A binder for this site on the DUF6301 family protein from Nocardia has to cover a chemically mixed surface. Arginines, polar amides and tyrosines lie side by side on the target's strands, and the surrounding loops add acidic and nonpolar groups. Covering the rings and hydrocarbon therefore also means finding partners for the polar groups beside them. All structures and binding outcomes described here are computed predictions, not measurements.

Target sequence: MQADIEGAVRIARIARDFEWTWGQDDIERFRLAAGWTLLRRGDYGNTSLSTDLRVNLNQANAYSNRRYIRGSTGRNESLERLSINITDVARDADDALTAALSKSFDQLAEKLTREFGLPSHTESKPGAEIGWVEYDHVVNVMTGSTYLLLEVVNPRRWRERQEFDDED

Starting minibinder, 82 residues: MTFYDVSVQILNEKGHVLMPVYVRPDFESIEDAIKAGIDEAKDHVEPVAGDKPYTLVVTARSEEESKKVSVSSDGDIEELPL

The two are predicted to dock like this:
């Protein structure tokens, strides 16, 4: 299992210093700032990018809210989330992989805490998570079963998600 | 047209989540939203699952209704309880 911790920190810095508008132009602007390549534009408003990270699935996925206005070509599109693979993606999970991901999470969390200060939230159960909520962006690291992701999230979308989950 | 929040989990044979996928446009029906989730997730299956069997667990939610389905790699679709 490979993890590109230095690459993840570099991307988090780019995201911190980026002038987010959360419009669709941010995808192109951000990929150019990061030196990434467009792979695919999906039919439902999502975009896949090739990253420079040294992992087996070196992709980032930009998820957009693509709402149609009056059922026409008029639409209100906003970028909601950029999810970046920062580790290899394994096809199965086991205890050794879980331990390796936990170690990589702790290393990244420590480095980002030094860079950004105290996190806004942490979760230490299986599926560890740590994040920094700023006025114009959220930086988040989350643990999946076979990977870690670095996410950059639209603060408006982040607040909507929290309200939705709290009703659960 | 209704706004749907669609999330998909790509699972391996053991039920581990290999990747989450999201879709958030307006659709005319919850069935269109489910189909969009399936279509979007299929673009990501090969890199994470390879040739191994997989399951898509698709959840579509609006303010008024929700629906959850599983889609097996052999094409079987089954409605799940929420």
């Amino acid at each position: 299992m490979q993890a590109d911790i230095e690459g993840a920190v570099r991307i988090a810095r780019i995201a911190r210093d980026f002038e987010w508008t959360w419009g669709q132009d941010d995808i192109e602007r951000f990929r150019l700032a990061a030196g990434w390549t467009l792979l695919r534009r999906g039919d439902y408003g999502n975009t896949s990018l090739s990253t420079d990270l040294r992992v087996n699935l070196n992709q980032a996925n930009a998820y957009s809210n693509r709402r149609y206005i009056r059922g026409s070509t008029g639409r209100n599109e906003s970028l909601e989330r950029l999810s970046i693979n920062i580790t290899d993606v394994a096809r199965d999970a086991d205890d050794a992989l879980t331990a390796a991901l936990s170690k990589s999470f702790d290393q990244l969390a420590e480095k980002l805490t030094r860079e950004f200060g105290l996190p806004s939230h942490t979760e230490s159960k299986p599926g560890a998570e740590i994040g920094w909520v700023e006025y114009d962006h959220v930086v988040n690291v989350m643990t999946g079963s076979t990977y870690l992701l670095l996410e950059v999230v639209n603060p408006r979308r982040w607040r909507e998600r929290q309200e939705f989950d709290d009703e659960d | 047209m209704t706004f749907y929040d669609v999330s998909v989990q790509i699972l391996n044979e053991k039920g581990h989540v290999l990747m989450p996928v999201y879709v958030r446009p307006d659709f005319e029906s919850i069935e269109d939203a489910i189909k969009a989730g399936i279509d979007e997730a299929k673009d990501h299956v090969e890199p994470v699952a390879g040739d191994k069997p997989y399951t898509l667990v698709v959840t579509a939610r609006s303010e008024e209704e929700s629906k959850k389905v599983s889609v097996s790699s052999d094409g079987d679709i089954e409605e799940l309880p929420l």

The binder's second strand runs along the target, with its Arg24 pairing backbone to backbone with target Arg66. Its first helix crosses target Tyr44 and Asn46 and extends toward Leu57 and Val89. Each variant is made from the template, the best design so far, and compared with it.

Arg24Lys changes a second-strand residue that, besides its backbone pairing, forms salt bridges with target Glu80 and Glu160 and lies against the like-charged Arg157. The variant scores below the template. Lysine still rests on Glu80, but the salt bridges and backbone pairing are gone, as is the bridge from binder Asp5 to target Arg157. Positive charge alone seems insufficient, probably because arginine's broad guanidinium group can engage partners that a single amine cannot span.

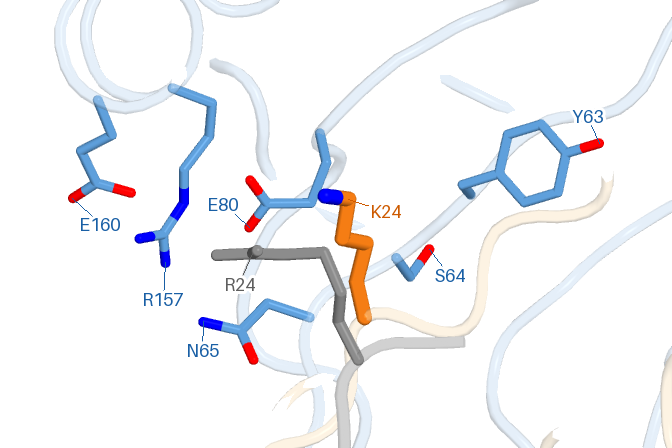
Arg24Lys beside target Glu80, Arg157 and Glu160, with the old side chain in gray, the new one in orange and target residues in blue. Throughout, dashed lines are the polar contacts of just the one model drawn; the text goes by what most predictions agree on, which may be fewer bonds.

Val17Arg replaces a loop valine that grazes target Ser145, Thr146 and Tyr147. Predicted affinity falls, and valine stays. Arginine only skims Ser145 and Thr146, while binder Tyr22 loses its packing against target Arg81. The substitution may bring a charge to the interface edge without supplying a partner for it.

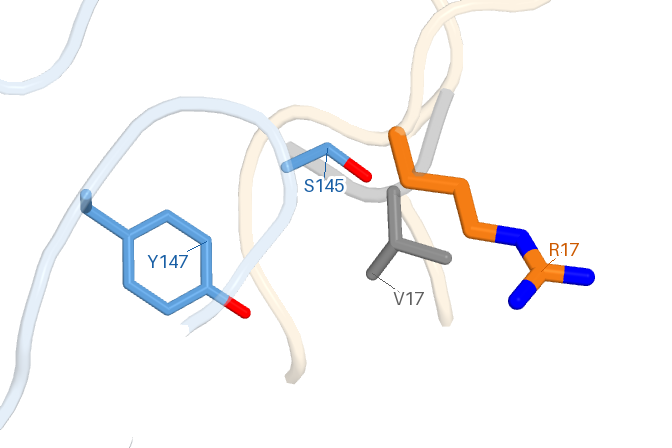
Val17Arg with target Ser145 and Tyr147.

Lys52Asp reverses the charge of a loop residue that has no lasting contact with the target. This is expected to enhance affinity, and Asp52 enters the template. The aspartate makes only light contact with target Arg91. A plausible explanation is electrostatic, since an acid should suit the neighborhood of an arginine better than a lysine does, even without close packing.

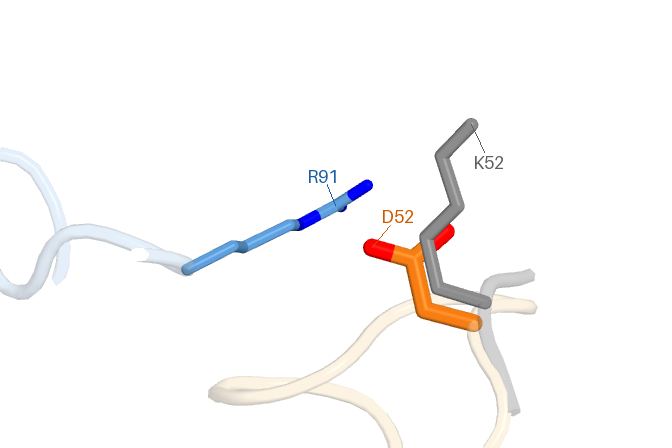
Lys52Asp with target Arg91.

In the first helix, Pro47Glu replaces a proline that sits against target Leu57. The variant scores below the template and is set aside. Glutamate hydrogen-bonds to target Gln59 but does not keep the Leu57 packing, and binder Val48 comes away from target Val89. Although binder His44 gains a hydrogen bond to target Arg40, the polar gains apparently do not repay the lost nonpolar contact in this template.

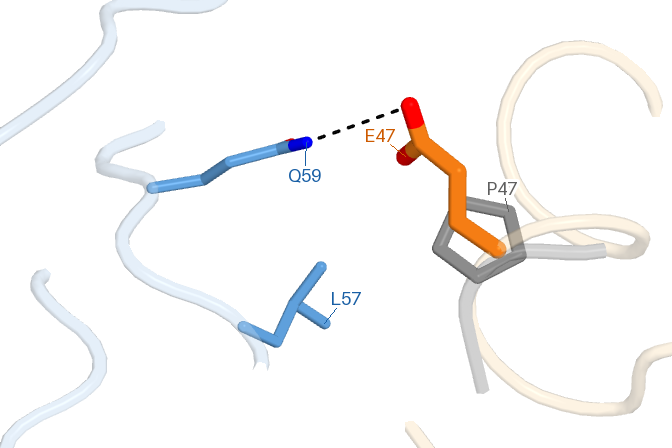
Pro47Glu with target Leu57 and Gln59.

His44Asn puts a small amide in place of a helix histidine that lightly contacts target Arg40, Ser48 and Asn61. Predicted affinity falls sharply, so histidine is retained. Asparagine does hydrogen-bond to Arg40, but elsewhere on the helix binder Asp39 loses its bond to target Tyr44 and binder Pro47 leaves target Leu57. The shorter side chain may make its bond at the cost of shifting the helix.

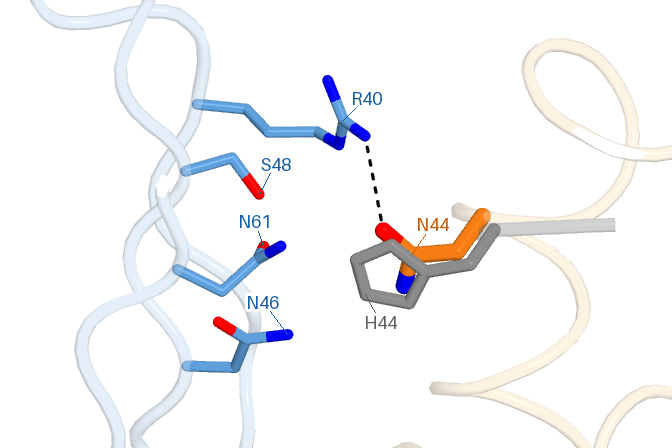
His44Asn among target Arg40, Asn46, Ser48 and Asn61.

Ala49Arg lengthens a helix side chain that just reaches target Arg91. The substitution is expected to hurt binding badly and is dropped. Arg49 places its positive charge near Arg91, binder Leu18 stops packing on that same target residue, and binder His16 loses a hydrogen bond to target Asp92. Repulsion could contribute, but so could the added bulk.

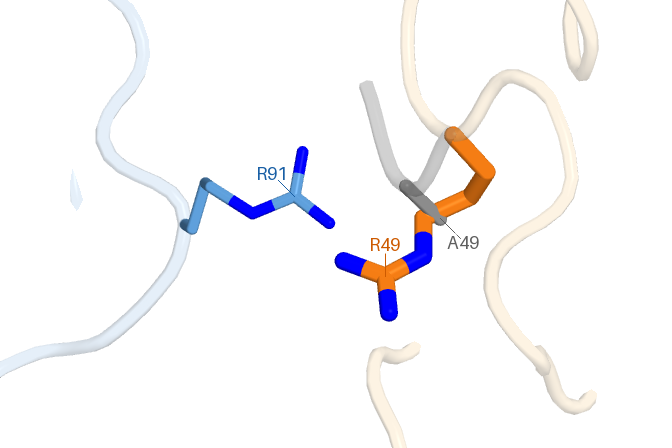
Ala49Arg with target Arg91.

Glu40Tyr exchanges a helix glutamate that both packs against and hydrogen-bonds to target Asn46. The variant scores far below the template, which keeps Glu40. The binder can no longer be placed reliably on the target, so no contacts can be assigned to tyrosine. A large ring may be a poor replacement for a carboxylate fitted against an amide.

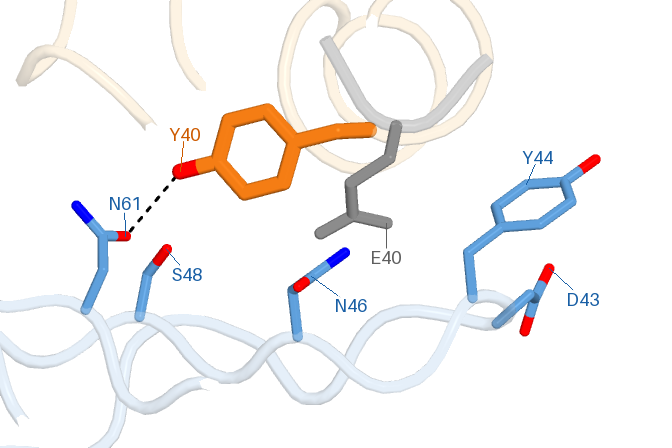
Glu40Tyr with target Tyr44, Asn46, Ser48 and Asn61.

One helical turn earlier, Ala36Phe enlarges an alanine that lies against the ring of target Tyr44. It is expected to reduce affinity greatly and is not kept. The predicted arrangement is too uncertain to show what phenylalanine does. The original close contact suggests that there is room for a methyl group here but not for another ring.

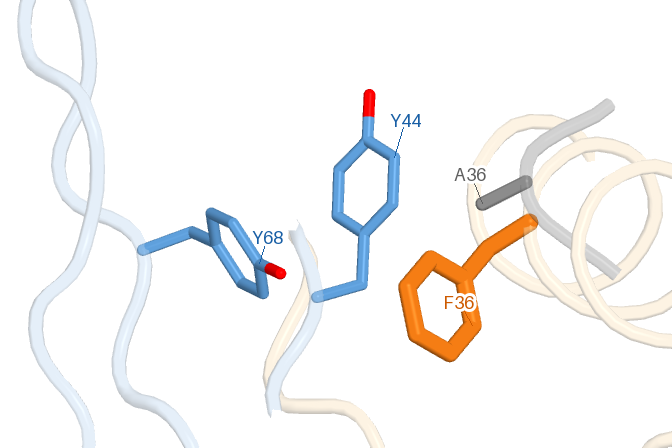
Ala36Phe with target Tyr44 and Tyr68.

Ala49Asp places an acid at the helix position where alanine brushes target Arg91. Predicted affinity falls steeply, and alanine remains. No dependable binding geometry emerges. Since both charges fare badly, repulsion from Arg91 cannot be the whole explanation at this position; alanine's small size or its preference for helices may matter more.

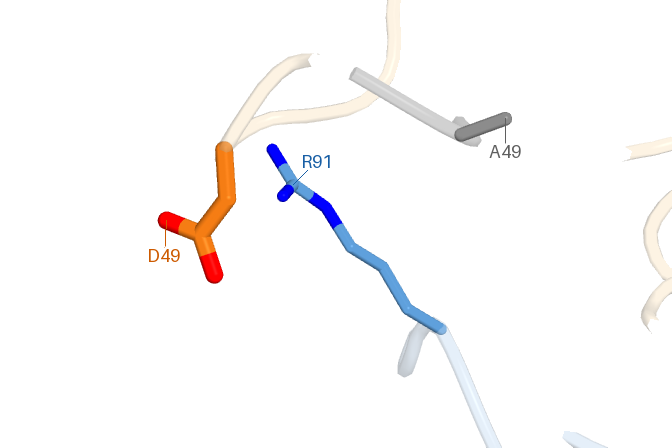
Ala49Asp, laid onto the earlier design's pose, with target Arg91.

Pro25Val alters a second-strand proline in marginal contact with target Arg66. The variant scores above the template and replaces it, carrying Val25 along with Asp52. Valine itself only grazes target Tyr44 and Arg66, but binder Asp26 gains backbone pairing with Arg66 and binder Phe27 settles against target Tyr68. In exchange, the backbones of binder Pro20 and Tyr22 lose bonds to target Tyr63 and Asn46, respectively. Valine favors extended strands and restores the backbone NH that proline lacks, which probably helps this stretch align with the target.

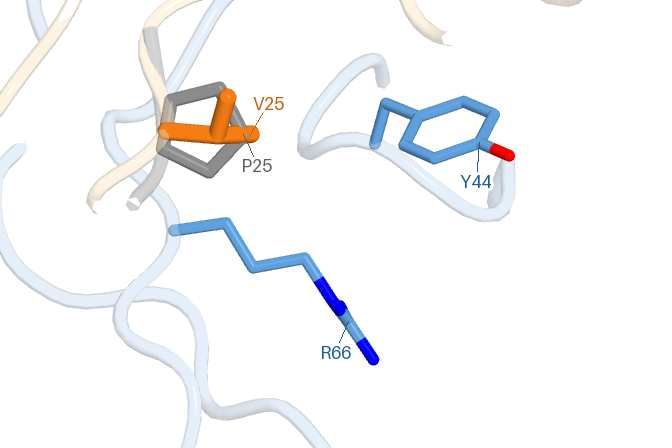
Pro25Val with target Tyr44 and Arg66.

His44Phe swaps in a nonpolar ring for the helix histidine, which in the current template hydrogen-bonds to target Arg40 and Asn46. This is expected to reduce affinity, and the template stands. Phenylalanine packs against target Asn61 but cannot make those bonds. Binder Pro47 also leaves target Leu57, and binder Asp52 loses a salt bridge it had formed with target Arg91. Together with the asparagine result, this suggests that the position benefits from having both a ring and polar atoms.

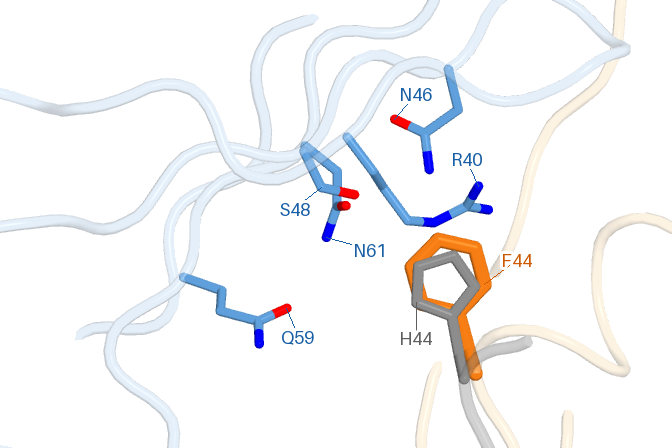
His44Phe among target Arg40, Asn46, Gln59 and Asn61.

Met19His changes a second-strand methionine that loosely contacts target Asn61, Tyr63 and Tyr147. Predicted affinity is essentially unchanged, so Met19 stays. Histidine finds a hydrogen bond to target Asn85, while binder His44 loses its bond to target Arg40. The gain and the loss may cancel.

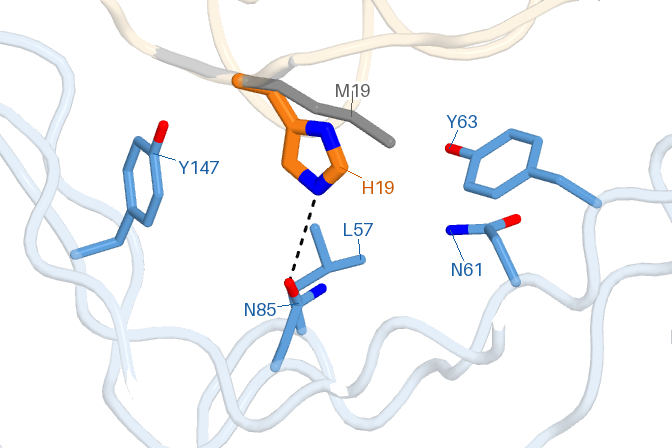
Met19His with target Asn61, Tyr63, Asn85 and Tyr147.

Pro47Glu is now made in the template containing Val25, where the helix proline still rests on target Leu57. Predicted affinity rises, and Glu47 is carried forward. This time glutamate keeps the Leu57 packing while hydrogen-bonding to target Gln59, and binder Val48 stays on target Val89. Binder Pro20 also regains its backbone bond to target Tyr63, although binder Phe27 leaves target Tyr68 and binder Glu40 loses a salt bridge with target Arg40. The two backgrounds differ only at position 25, so the strand substitution presumably seats the binder in a way that lets glutamate use both its hydrocarbon stem and its polar tip.

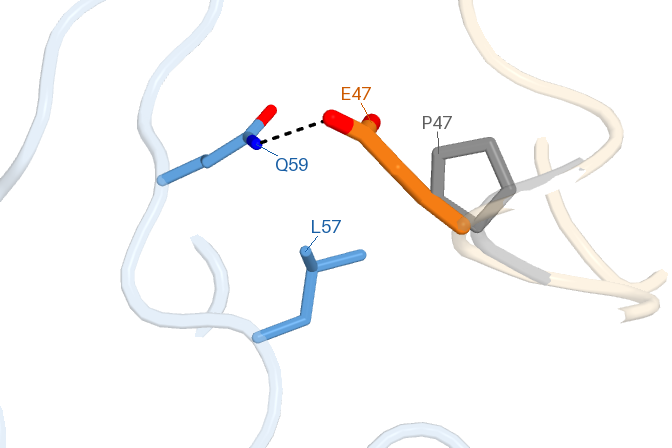
Pro47Glu in the Val25 template, with target Leu57 and Gln59.

Glu47Phe replaces that glutamate, with its contacts to target Leu57 and Gln59, by an aromatic residue. The substitution is expected to hurt, and Glu47 remains. Phenylalanine forfeits the hydrogen bond and only skims Leu57, and binder Pro20 loses its bond to target Tyr63. A larger hydrophobic group brings no better packing here, perhaps because the rigid ring cannot lie as the glutamate does.

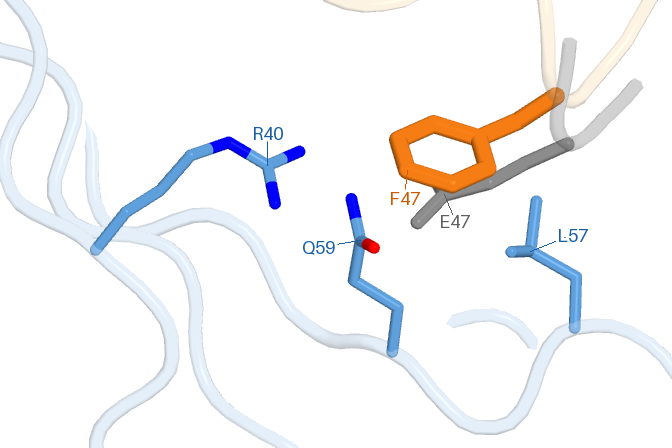
Glu47Phe with target Arg40, Leu57 and Gln59.

Glu63Pro affects a binder loop residue in glancing contact with target Arg67. The variant scores about level with the template and is not adopted. Proline has no persistent target contact. Elsewhere, binder Val25 moves its packing from target Arg66 to Tyr68, among other gains and losses that appear to balance. The glutamate probably contributes little at this distance.

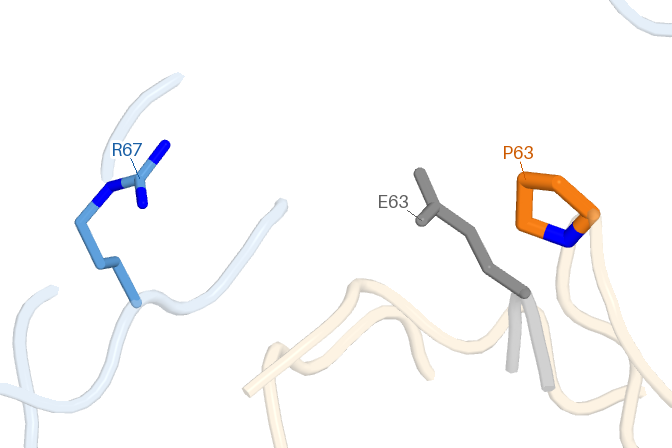
Glu63Pro with target Arg67.

Met1Ile changes the binder's N-terminal residue, which leans on target Tyr68. Predicted affinity holds steady, and methionine is kept. Isoleucine merely brushes target Arg67, while binder Val25 and Phe27 take up packing on Tyr68 and binder Asp26 loses its backbone pairing with target Arg66. Other residues seem able to cover Tyr68 when methionine is absent.

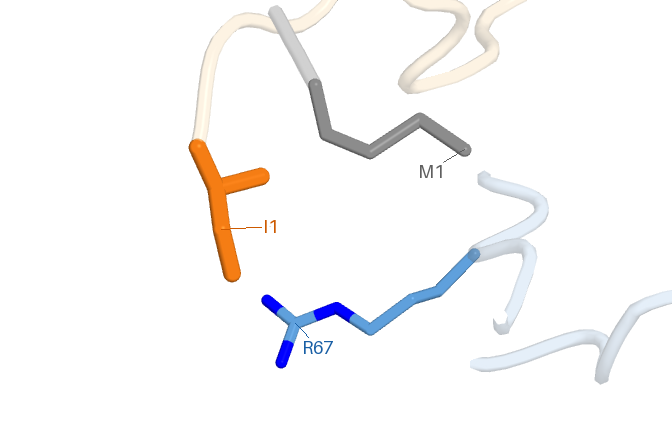
Met1Ile with target Arg67, the old binder laid onto the new pose.

The best design overall is Pro25Val/Pro47Glu/Lys52Asp. It scores far above the starting design, and its interface is predicted with confidence.

Final sequence: MTFYDVSVQILNEKGHVLMPVYVRVDFESIEDAIKAGIDEAKDHVEEVAGDDPYTLVVTARSEEESKKVSVSSDGDIEELPL

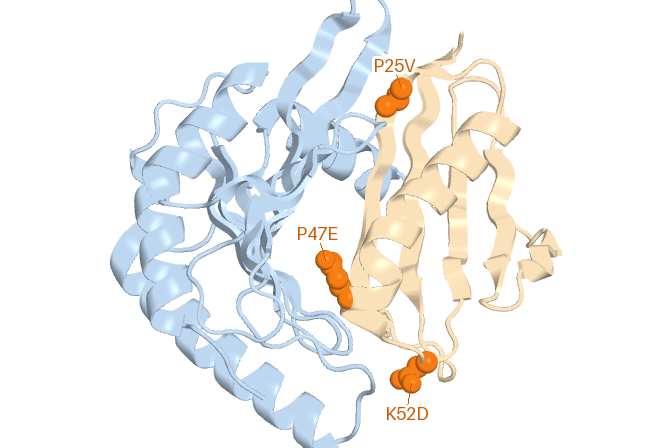
The whole final complex, with the target in pale blue, the binder in pale orange and the side chains that differ from the start as orange spheres.

The predictions favor a binder whose second strand pairs with the backbone of target Arg66. That strand does best with arginine at 24, reaching target Glu80 and Glu160, and valine instead of proline at 25. Binder Tyr22 against target Tyr63 and Arg81, and binder Val23 and Phe27 around target Tyr44, supply further packing, although these positions are untested by substitution.

On the helix, the predictions favor a small Ala36 against target Tyr44, Glu40 at target Asn46, the polar ring of His44 near target Arg40, and alanine at 49. Glutamate at 47 is preferred in the Val25 background, where it reaches target Gln59 while keeping contact with Leu57. In the following loop, aspartate at 52 is favored over lysine near target Arg91, whereas binder positions 1, 19 and 63 tolerate the substitutions tried.

The changes to avoid, by these predictions, are the bulky aromatics tried at binder positions 36, 40, 44 and 47, either charge at 49, arginine at 17, and the seemingly conservative lysine at 24 or asparagine at 44. A new hydrogen bond is most likely to improve predicted binding when the packing around it survives.